# A minibinder for an Acinetobacter Arc family DNA-binding protein

Target, an Arc family DNA-binding protein from Acinetobacter: MSEDAQMKLRLPPELKDQIEERARDNKRTMNGEIVHIIENAITSESAQYFSWQRFSSMSEANCVDQLNQYLRENPEAKVQSVSIVNTGKIFSLYVFIRAKRPKRLL

Starting binder: MNKDAVGVHTQMNFDEDAGVYRMKYKLIDKNGNVLEESDERVSKTDDVDEALAELEAWTDEILEEVEAAQ

Modelled complex:
């Protein structure tokens, strides 16, 4: 049976505080959060994630502008589906996206 | 409500680390610029259909406010 390896890690105080806050938000110990961050940095960044986007406006042109701007800002996004709903006053584009998980920076 | 808002962009992502859905909205002006971003809201559930219903209800509330300000 192997034990976890140990090492001493020195961090800038501001970074330590940021990791502590993140660990708390994620309900992990400080050590658990650091291991998670390192694992993500080492493993493939091609992991997929899904996003549900809704672009709504009283103007159809504005909805299209919102979607086009989103796609320009997210060139790796793969649109899986688009649904269009018009309730008479509101135009909505429902867009389901498959994308790469964004890199997390320390 | 910001009277320049004409559109609402909402999004939802699953946070695999926390096991919850995270949601936010942005208010959009006539030129497509972001006027305001909400704080993130965490879903009450890990079921995608229930989380989508939460997102839809929240989006509809915001759209009503945007419409009323016109």
């Amino acid at each position: 049976m192997s034990e976890d390896a140990q090492m001493k890690l020195r961090l800038p105080p501001e970074l330590k505080d940021q990791i502590e806050e993140r660990a708390r938000d994620n309900k992990r110990t400080m050590n658990g959060e650091i291991v998670h961050i390192i694992e993500n940095a080492i493993t493939s960044e091609s992991a997929q994630y899904f996003s549900w986007q809704r672009f709504s406006s009283m103007s159809e042109a504005n909805c299209v502008d919102q979607l086009n701007q989103y796609l320009r800002e997210n060139p790796e996004a793969k649109v899986q589906s688009v649904s269009i709903v018009n309730t008479g006053k509101i135009f909505s584009l429902y867009v389901f996206i498959r994308a790469k998980r964004p890199k997390r920076l320390l | 409500m910001n009277k320049d808002a004409v559109g609402v962009h909402t999004q939802m992502n699953f946070d695999e680390d926390a096991g919850v859905y995270r949601m936010k909205y942005k208010l959009i002006d006539k030129n497509g610029n972001v006027l305001e971003e909400s704080d993130e809201r965490v879903s009450k559930t890990d079921d995608v259909d229930e989380a989508l219903a939460e997102l839809e209800a929240w989006t509809d509330e915001i759209l009503e406010e945007v419409e009323a300000a016109q």

All structures and effects on binding described here were computed, not measured.

## Binder loops and the first strand

The first step, V42T, changed a binder loop valine that had no stable contact with the target. Predicted binding was reduced. Thr42 made no stable contact either, but binder Glu56 lost its hold on target Arg54 and Tyr94, while binder Thr59 gained a hydrogen bond to Arg54. Any effect was presumably indirect.

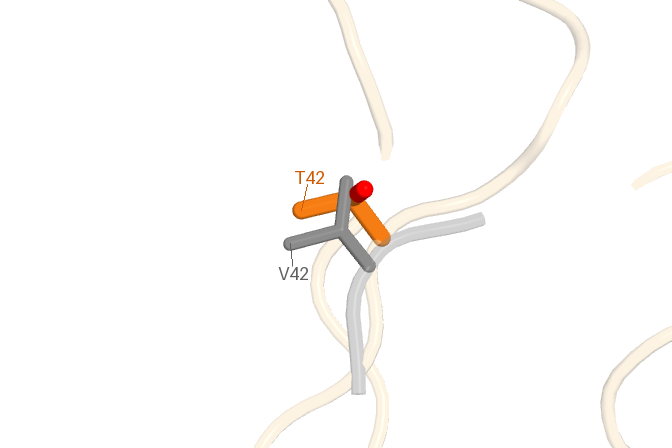
V42T, with no target residue near enough to draw; close-ups show old side chains in gray, new ones in orange and target residues in blue. These views use one predicted model apiece and draw its polar contacts as dashes; the discussion ignores those that don't recur across predictions.

H9F replaced a histidine in the binder's first strand that hydrogen-bonded to target Gln53 and rested against Phe55. The variant was a far poorer predicted binder, with no reliable placement on the target. Phenylalanine keeps a ring but lacks histidine's nitrogens, so the polar contact may have been important.

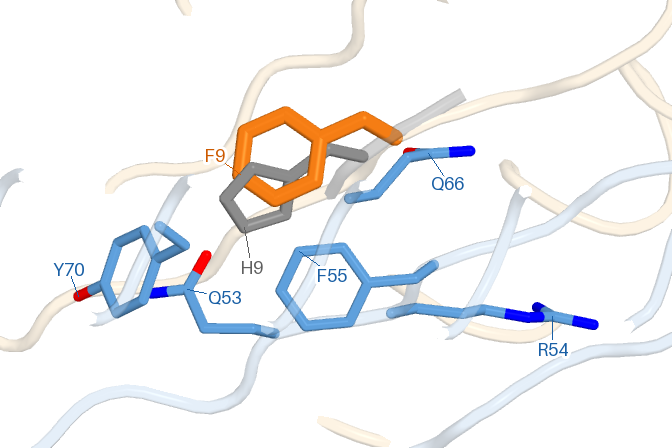
H9F among target Gln53, Arg54, Phe55, Gln66 and Tyr70.

In V8N/D29Y, the binder's Val8 had paired backbone to backbone with target Ser56, and the backbone of its loop residue Asp29 had bonded to target Asn62. Predicted binding fell sharply, and the modelled complex became uncertain. Asparagine is a poor strand former and may have loosened the pairing, though the bulky tyrosine could also have been responsible.

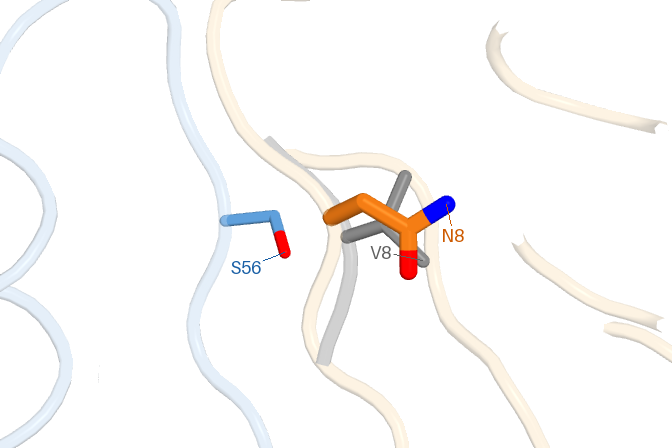
V8N beside target Ser56.

## The binder helix and nearby loops

K30D/T59A altered binder Lys30, a loop residue that only grazed target Asn62, and Thr59, a helix residue lying against target Arg54. The pair was expected to hurt. Asp30 still grazed Asn62 and Ala59 still met Arg54, so the contacts offered no clear explanation.

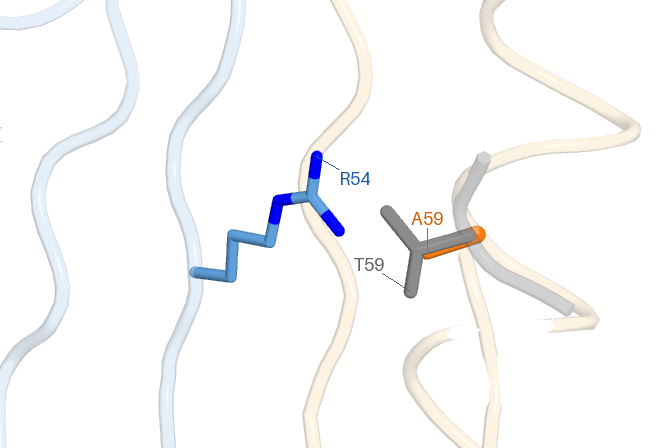
T59A beside target Arg54.

D17E lengthened an acidic binder loop residue that then had no lasting target contact. Predicted binding was essentially unchanged. Glu17 kept the charge and likewise found no steady partner.

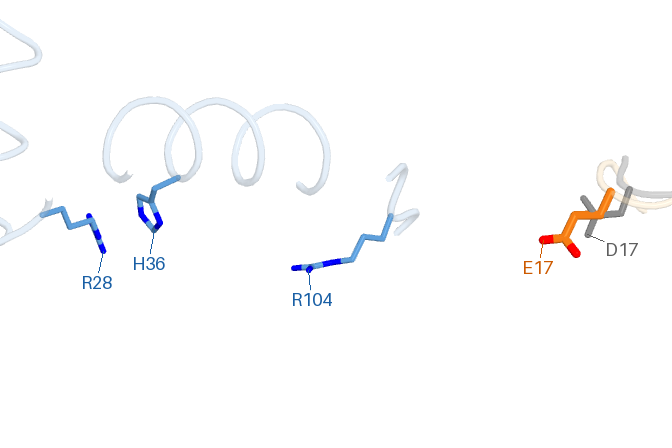
D17E with target Arg28, His36 and Arg104.

The next step, D29M/E67D, changed binder Asp29, with its backbone bond to target Asn62, and the helix residue Glu67, which formed a salt bridge with target Lys89. It gave a poorer predicted binder. Asp67 kept the bridge and also lay against target Met58 and Ile90, but Met29 merely brushed Asn62. Binder Glu56 lost its bridge to target Arg54 and its packing on Tyr94, and binder Thr59 traded packing against Arg54 for a hydrogen bond. The losses may have outweighed the gains.

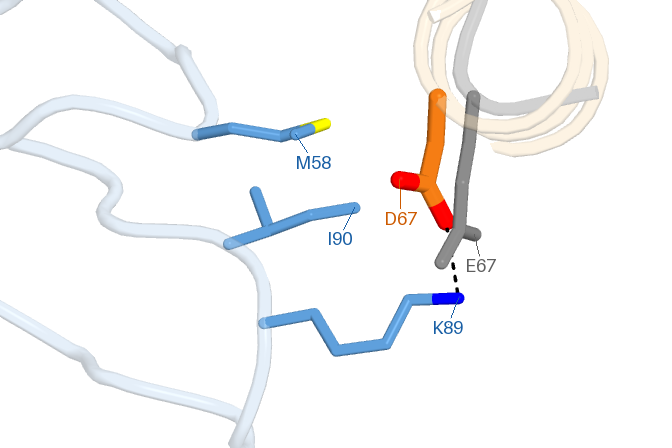
E67D with target Met58, Lys89 and Ile90.

## Along the target's strand

H9F/K30R combined the substitution of binder His9, the partner of target Gln53 and Phe55, with one at binder Lys30, on the fringe of target Asn62. Predicted binding was greatly reduced, and no dependable complex emerged. H9F alone had done the same, so it was the likely cause.

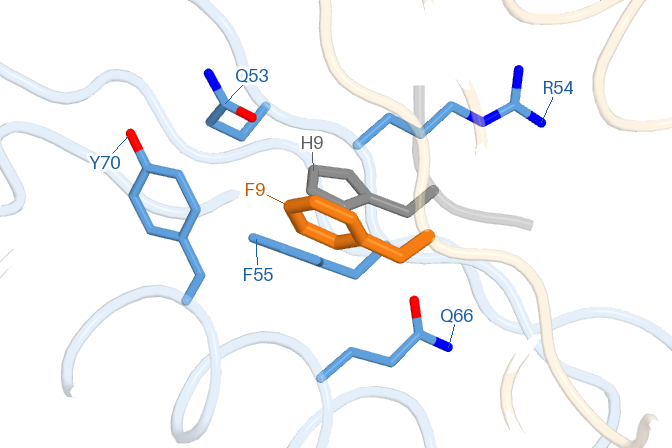
H9F with target Gln53, Arg54, Phe55, Gln66 and Tyr70.

E16Q/L63K changed binder Glu16, a loop residue salt-bridged to target Arg101, and Leu63, a helix residue nestled against target Ser56 and Ile90. This was expected to hurt badly. The binder could not be placed with confidence. Neutralizing the acid or putting a charge beside the nonpolar Ile90 could each have contributed, and neither was tried alone.

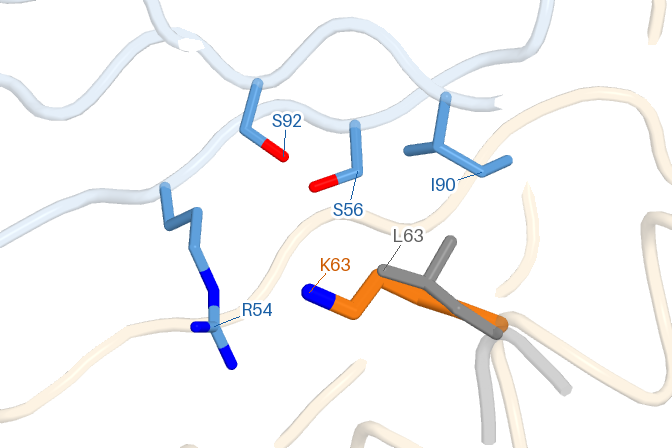
L63K among target Arg54, Ser56, Ile90 and Ser92.

In T10E/Y21M, binder Thr10 had paired with target Arg54 through its backbone, and Tyr21, in the binder's second strand, had leaned on target Trp52. Predicted binding improved, and the variant became the baseline. Glu10 kept the backbone pairing, while its side chain lay along Arg54 and formed a salt bridge with it. Met21 maintained the Trp52 contact. In the helix, Thr59 switched from packing to hydrogen bonding with Arg54 and Glu67 settled against target Lys89, while Glu56 and Leu63 lost packing on target Tyr94 and Ile90, respectively. The new charge pair was a plausible source of the gain, although both substitutions came together.

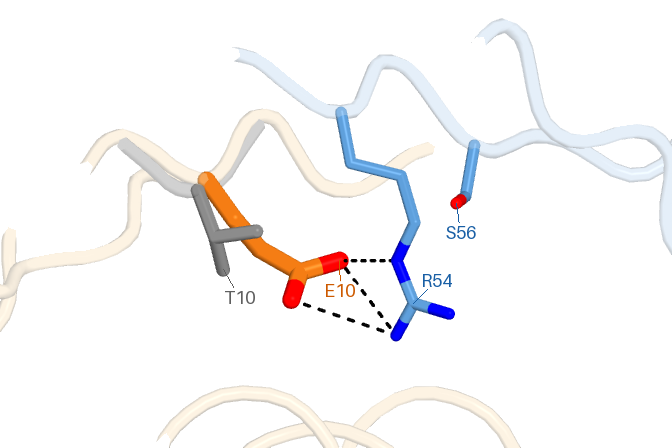
T10E beside target Arg54 and Ser56.

V8L revisited the binder valine whose backbone paired with target Ser56. Predicted binding stayed about level, so Val8 remained. Leucine preserved the pairing, suggesting that this backbone contact could accommodate a larger nonpolar side chain.

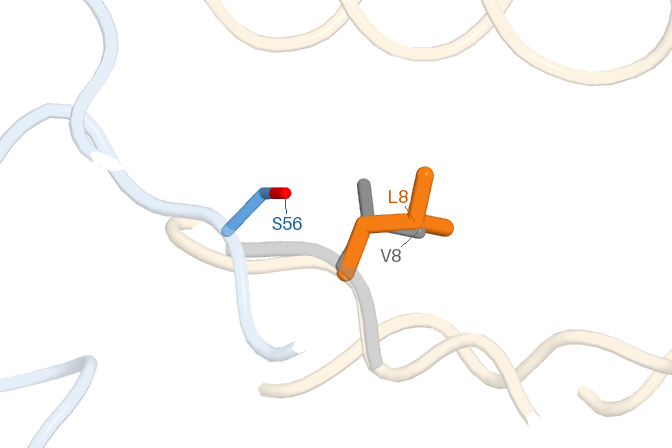
V8L beside target Ser56.

E10Q swapped the binder glutamate bridged to target Arg54 for its amide. The result was a poorer predicted binder. Gln10 retained the backbone pairing and packing, but a neutral hydrogen bond replaced the salt bridge, and binder Thr59 lost its bond to Arg54. Since the two side chains are nearly the same shape, this pointed to the value of the negative charge.

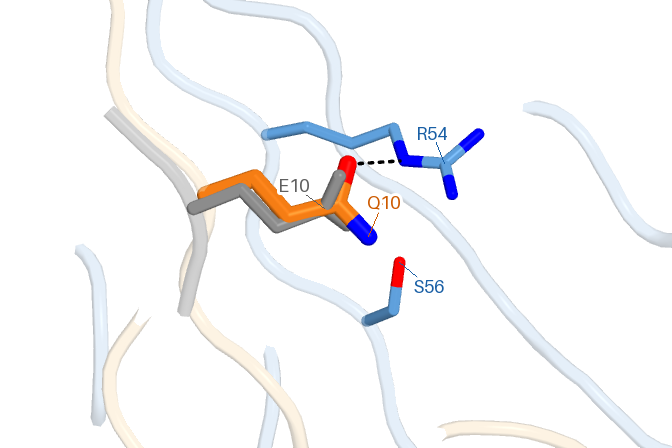
E10Q beside target Arg54 and Ser56.

## Around target Met58, Trp52 and Ser56

K26W/E67A changed binder Lys26, a second-strand residue without a steady target contact, and Glu67, which now rested on target Lys89. The pair was expected to help and was carried into the baseline. Ala67 sat against target Met58 and Ile90, Trp26 stayed out of steady contact, and binder Gln11 gained a hydrogen bond to target Gln53. A small nonpolar group may have suited that hydrophobic patch, but an indirect contribution from the tryptophan could not be excluded.

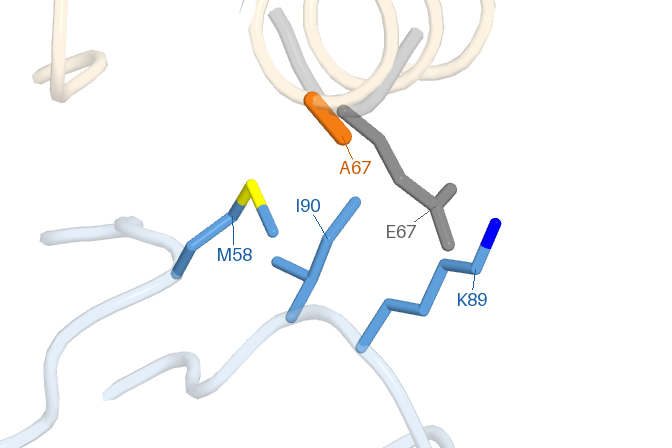
E67A with target Met58, Lys89 and Ile90.

F14M/V48H replaced binder Phe14, which lightly touched target Tyr49, Phe50 and Trp52 from the first strand, and Val48, a helix residue packed against Trp52. Predicted binding was much the same, and neither substitution was kept. Met14 only skimmed Phe50, His48 had no stable contact, and binder Glu56 stopped packing on target Arg54. This side of the Trp52 site appeared to have some tolerance.

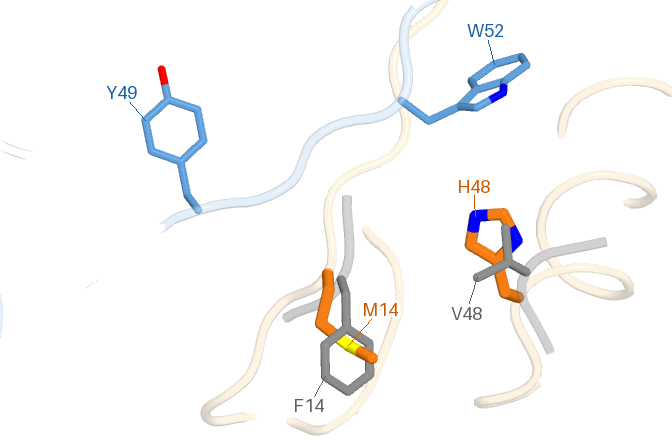
F14M/V48H near target Tyr49 and Trp52.

G7S added a side chain at a first-strand binder glycine lying loosely near target Ser56, Ser57, Asn62 and Gln66. It was expected to be neutral and was not adopted. Ser7 made the same faint contacts, so there was apparently room for a small group.

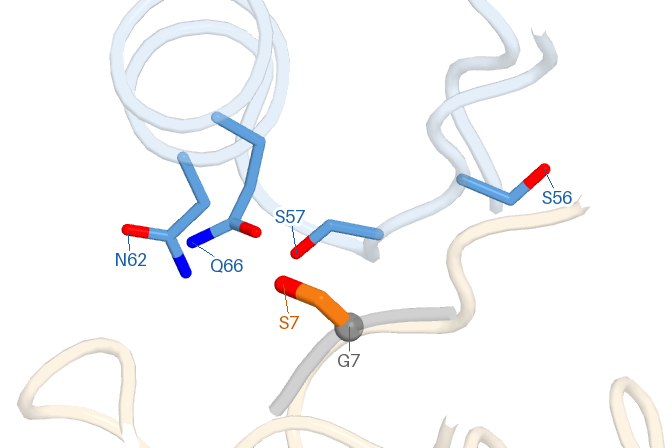
G7S among target Ser56, Ser57, Asn62 and Gln66.

M21R/A67K placed positive charges at binder Met21, against target Trp52, and Ala67, against target Met58 and Ile90. Predicted binding dropped. Arg21 had no steady contact, and Lys67 hardly reached its patch. Long, charged side chains probably favored solvent over these nonpolar surfaces, though their separate effects were unknown.

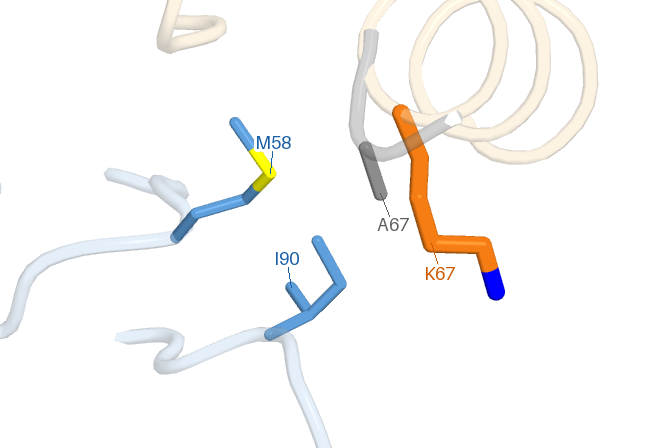
A67K beside target Met58 and Ile90.

## The target helix and Gln53

I28K changed a second-strand binder isoleucine that lay against target Gln66. It produced a better predicted binder, which became the baseline. Lys28 only brushed Gln66 and target Gln69, but the backbone of binder Gly32 gained a hydrogen bond to Gln69. A flexible polar residue may have let the neighboring loop settle against this amide-rich helix.

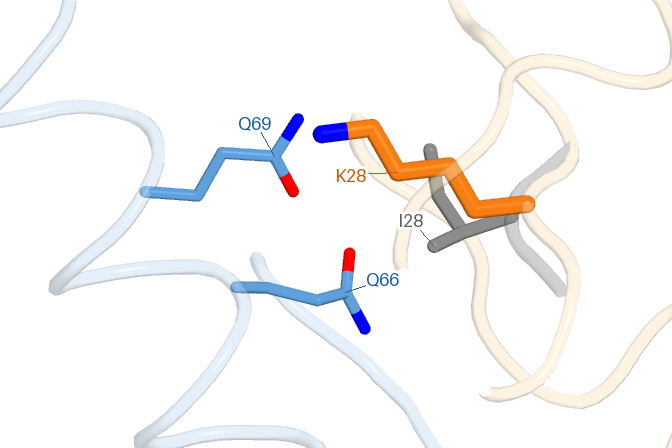
I28K near target Gln66 and Gln69, with the old binder laid onto the new pose.

G7H/K28H put histidines at binder Gly7, loosely near target Ser56, Ser57, Asn62 and Gln66, and Lys28, just touching target Gln66 and Gln69. Predicted binding was reduced. Yet His7 packed against target Phe55 and Gln66 and bonded to Asn62 and the Ser56 backbone, His28 bonded to Gln66, and binder Leu63 gained packing on Ser56. These added contacts did not explain the decline.

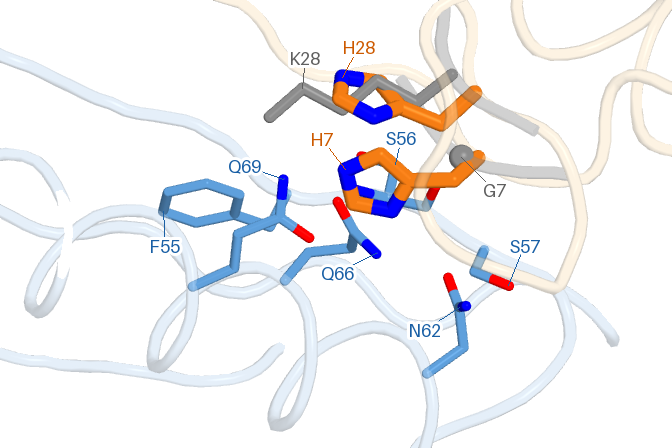
G7H/K28H with target Phe55, Ser56, Asn62, Gln66 and Gln69.

Q11I replaced a first-strand binder glutamine that both hydrogen-bonded to and lay against target Gln53. Predicted binding barely moved, and Gln11 stayed. Ile11 kept only the packing, while binder Asn13 and Leu63 gained packing on target Ser51 and Ser56, respectively, perhaps offsetting the lost bond.

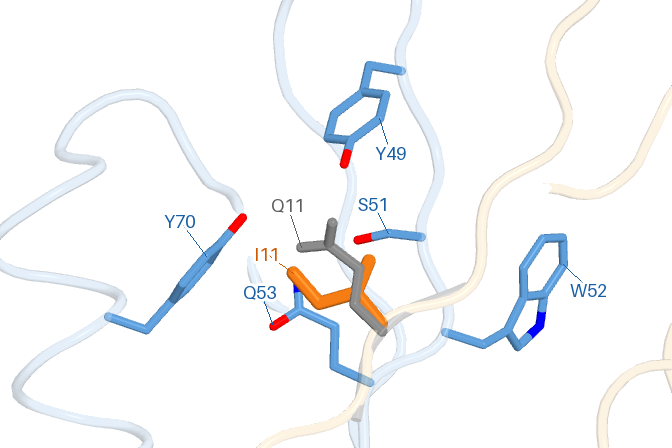
Q11I with target Tyr49, Ser51, Trp52, Gln53 and Tyr70.

H9I/V48E changed binder His9, by now bonded to target Gln53 and packed against Phe55 and Tyr70, and Val48, against target Trp52. The variant was a much poorer predicted binder, with no trustworthy pose. Like phenylalanine, isoleucine could not supply the side-chain hydrogen bond, though an acid beside Trp52 may also have hurt.

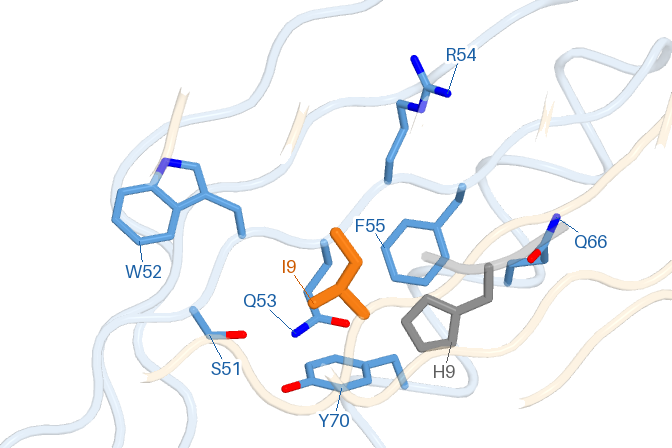
H9I near target Gln53, Phe55, Gln66 and Tyr70, with the variant laid onto the earlier design's pose.

## The whole interface

The best design carried T10E/Y21M/K26W/I28K/E67A. It was a far better predicted binder than the start, with a confidently modelled interface.

Final binder: MNKDAVGVHEQMNFDEDAGVMRMKYWLKDKNGNVLEESDERVSKTDDVDEALAELEAWTDEILEEVAAAQ

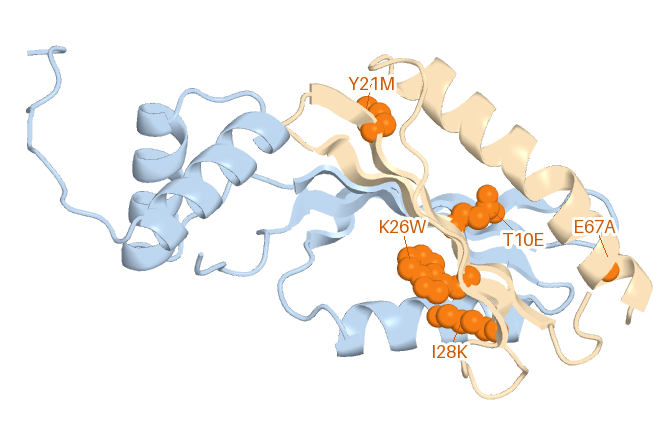
The final complex, with the target pale blue, the binder pale orange and side chains that differ from the start as orange spheres.

The predictions favored a binder strand pairing through the backbones of positions 8, 10, 12 and 14 with target Ser56, Arg54, Trp52 and Phe50. Histidine at binder position 9 offered a hydrogen bond to target Gln53 and a ring for Phe55 and Tyr70. Glutamate at position 10 matched target Arg54, supported by binder Glu56 and Thr59. Target Arg101 also paired with a binder acid, initially Glu16 and finally Asp17.

Nonpolar binder residues covered target Trp52, chiefly Met12, Val48 and Leu52 in the final model. Lysine was preferred to isoleucine at binder position 28, and alanine at 67 appeared to suit target Met58 and Ile90, although it was never tried alone.

The predictions argued against nonpolar replacements for binder His9 and against neutralizing Glu10. Less certainly, because the evidence came from paired substitutions, they disfavored asparagine at binder position 8 and added charges at 21, 48, 63 and 67, beside the target's nonpolar patches.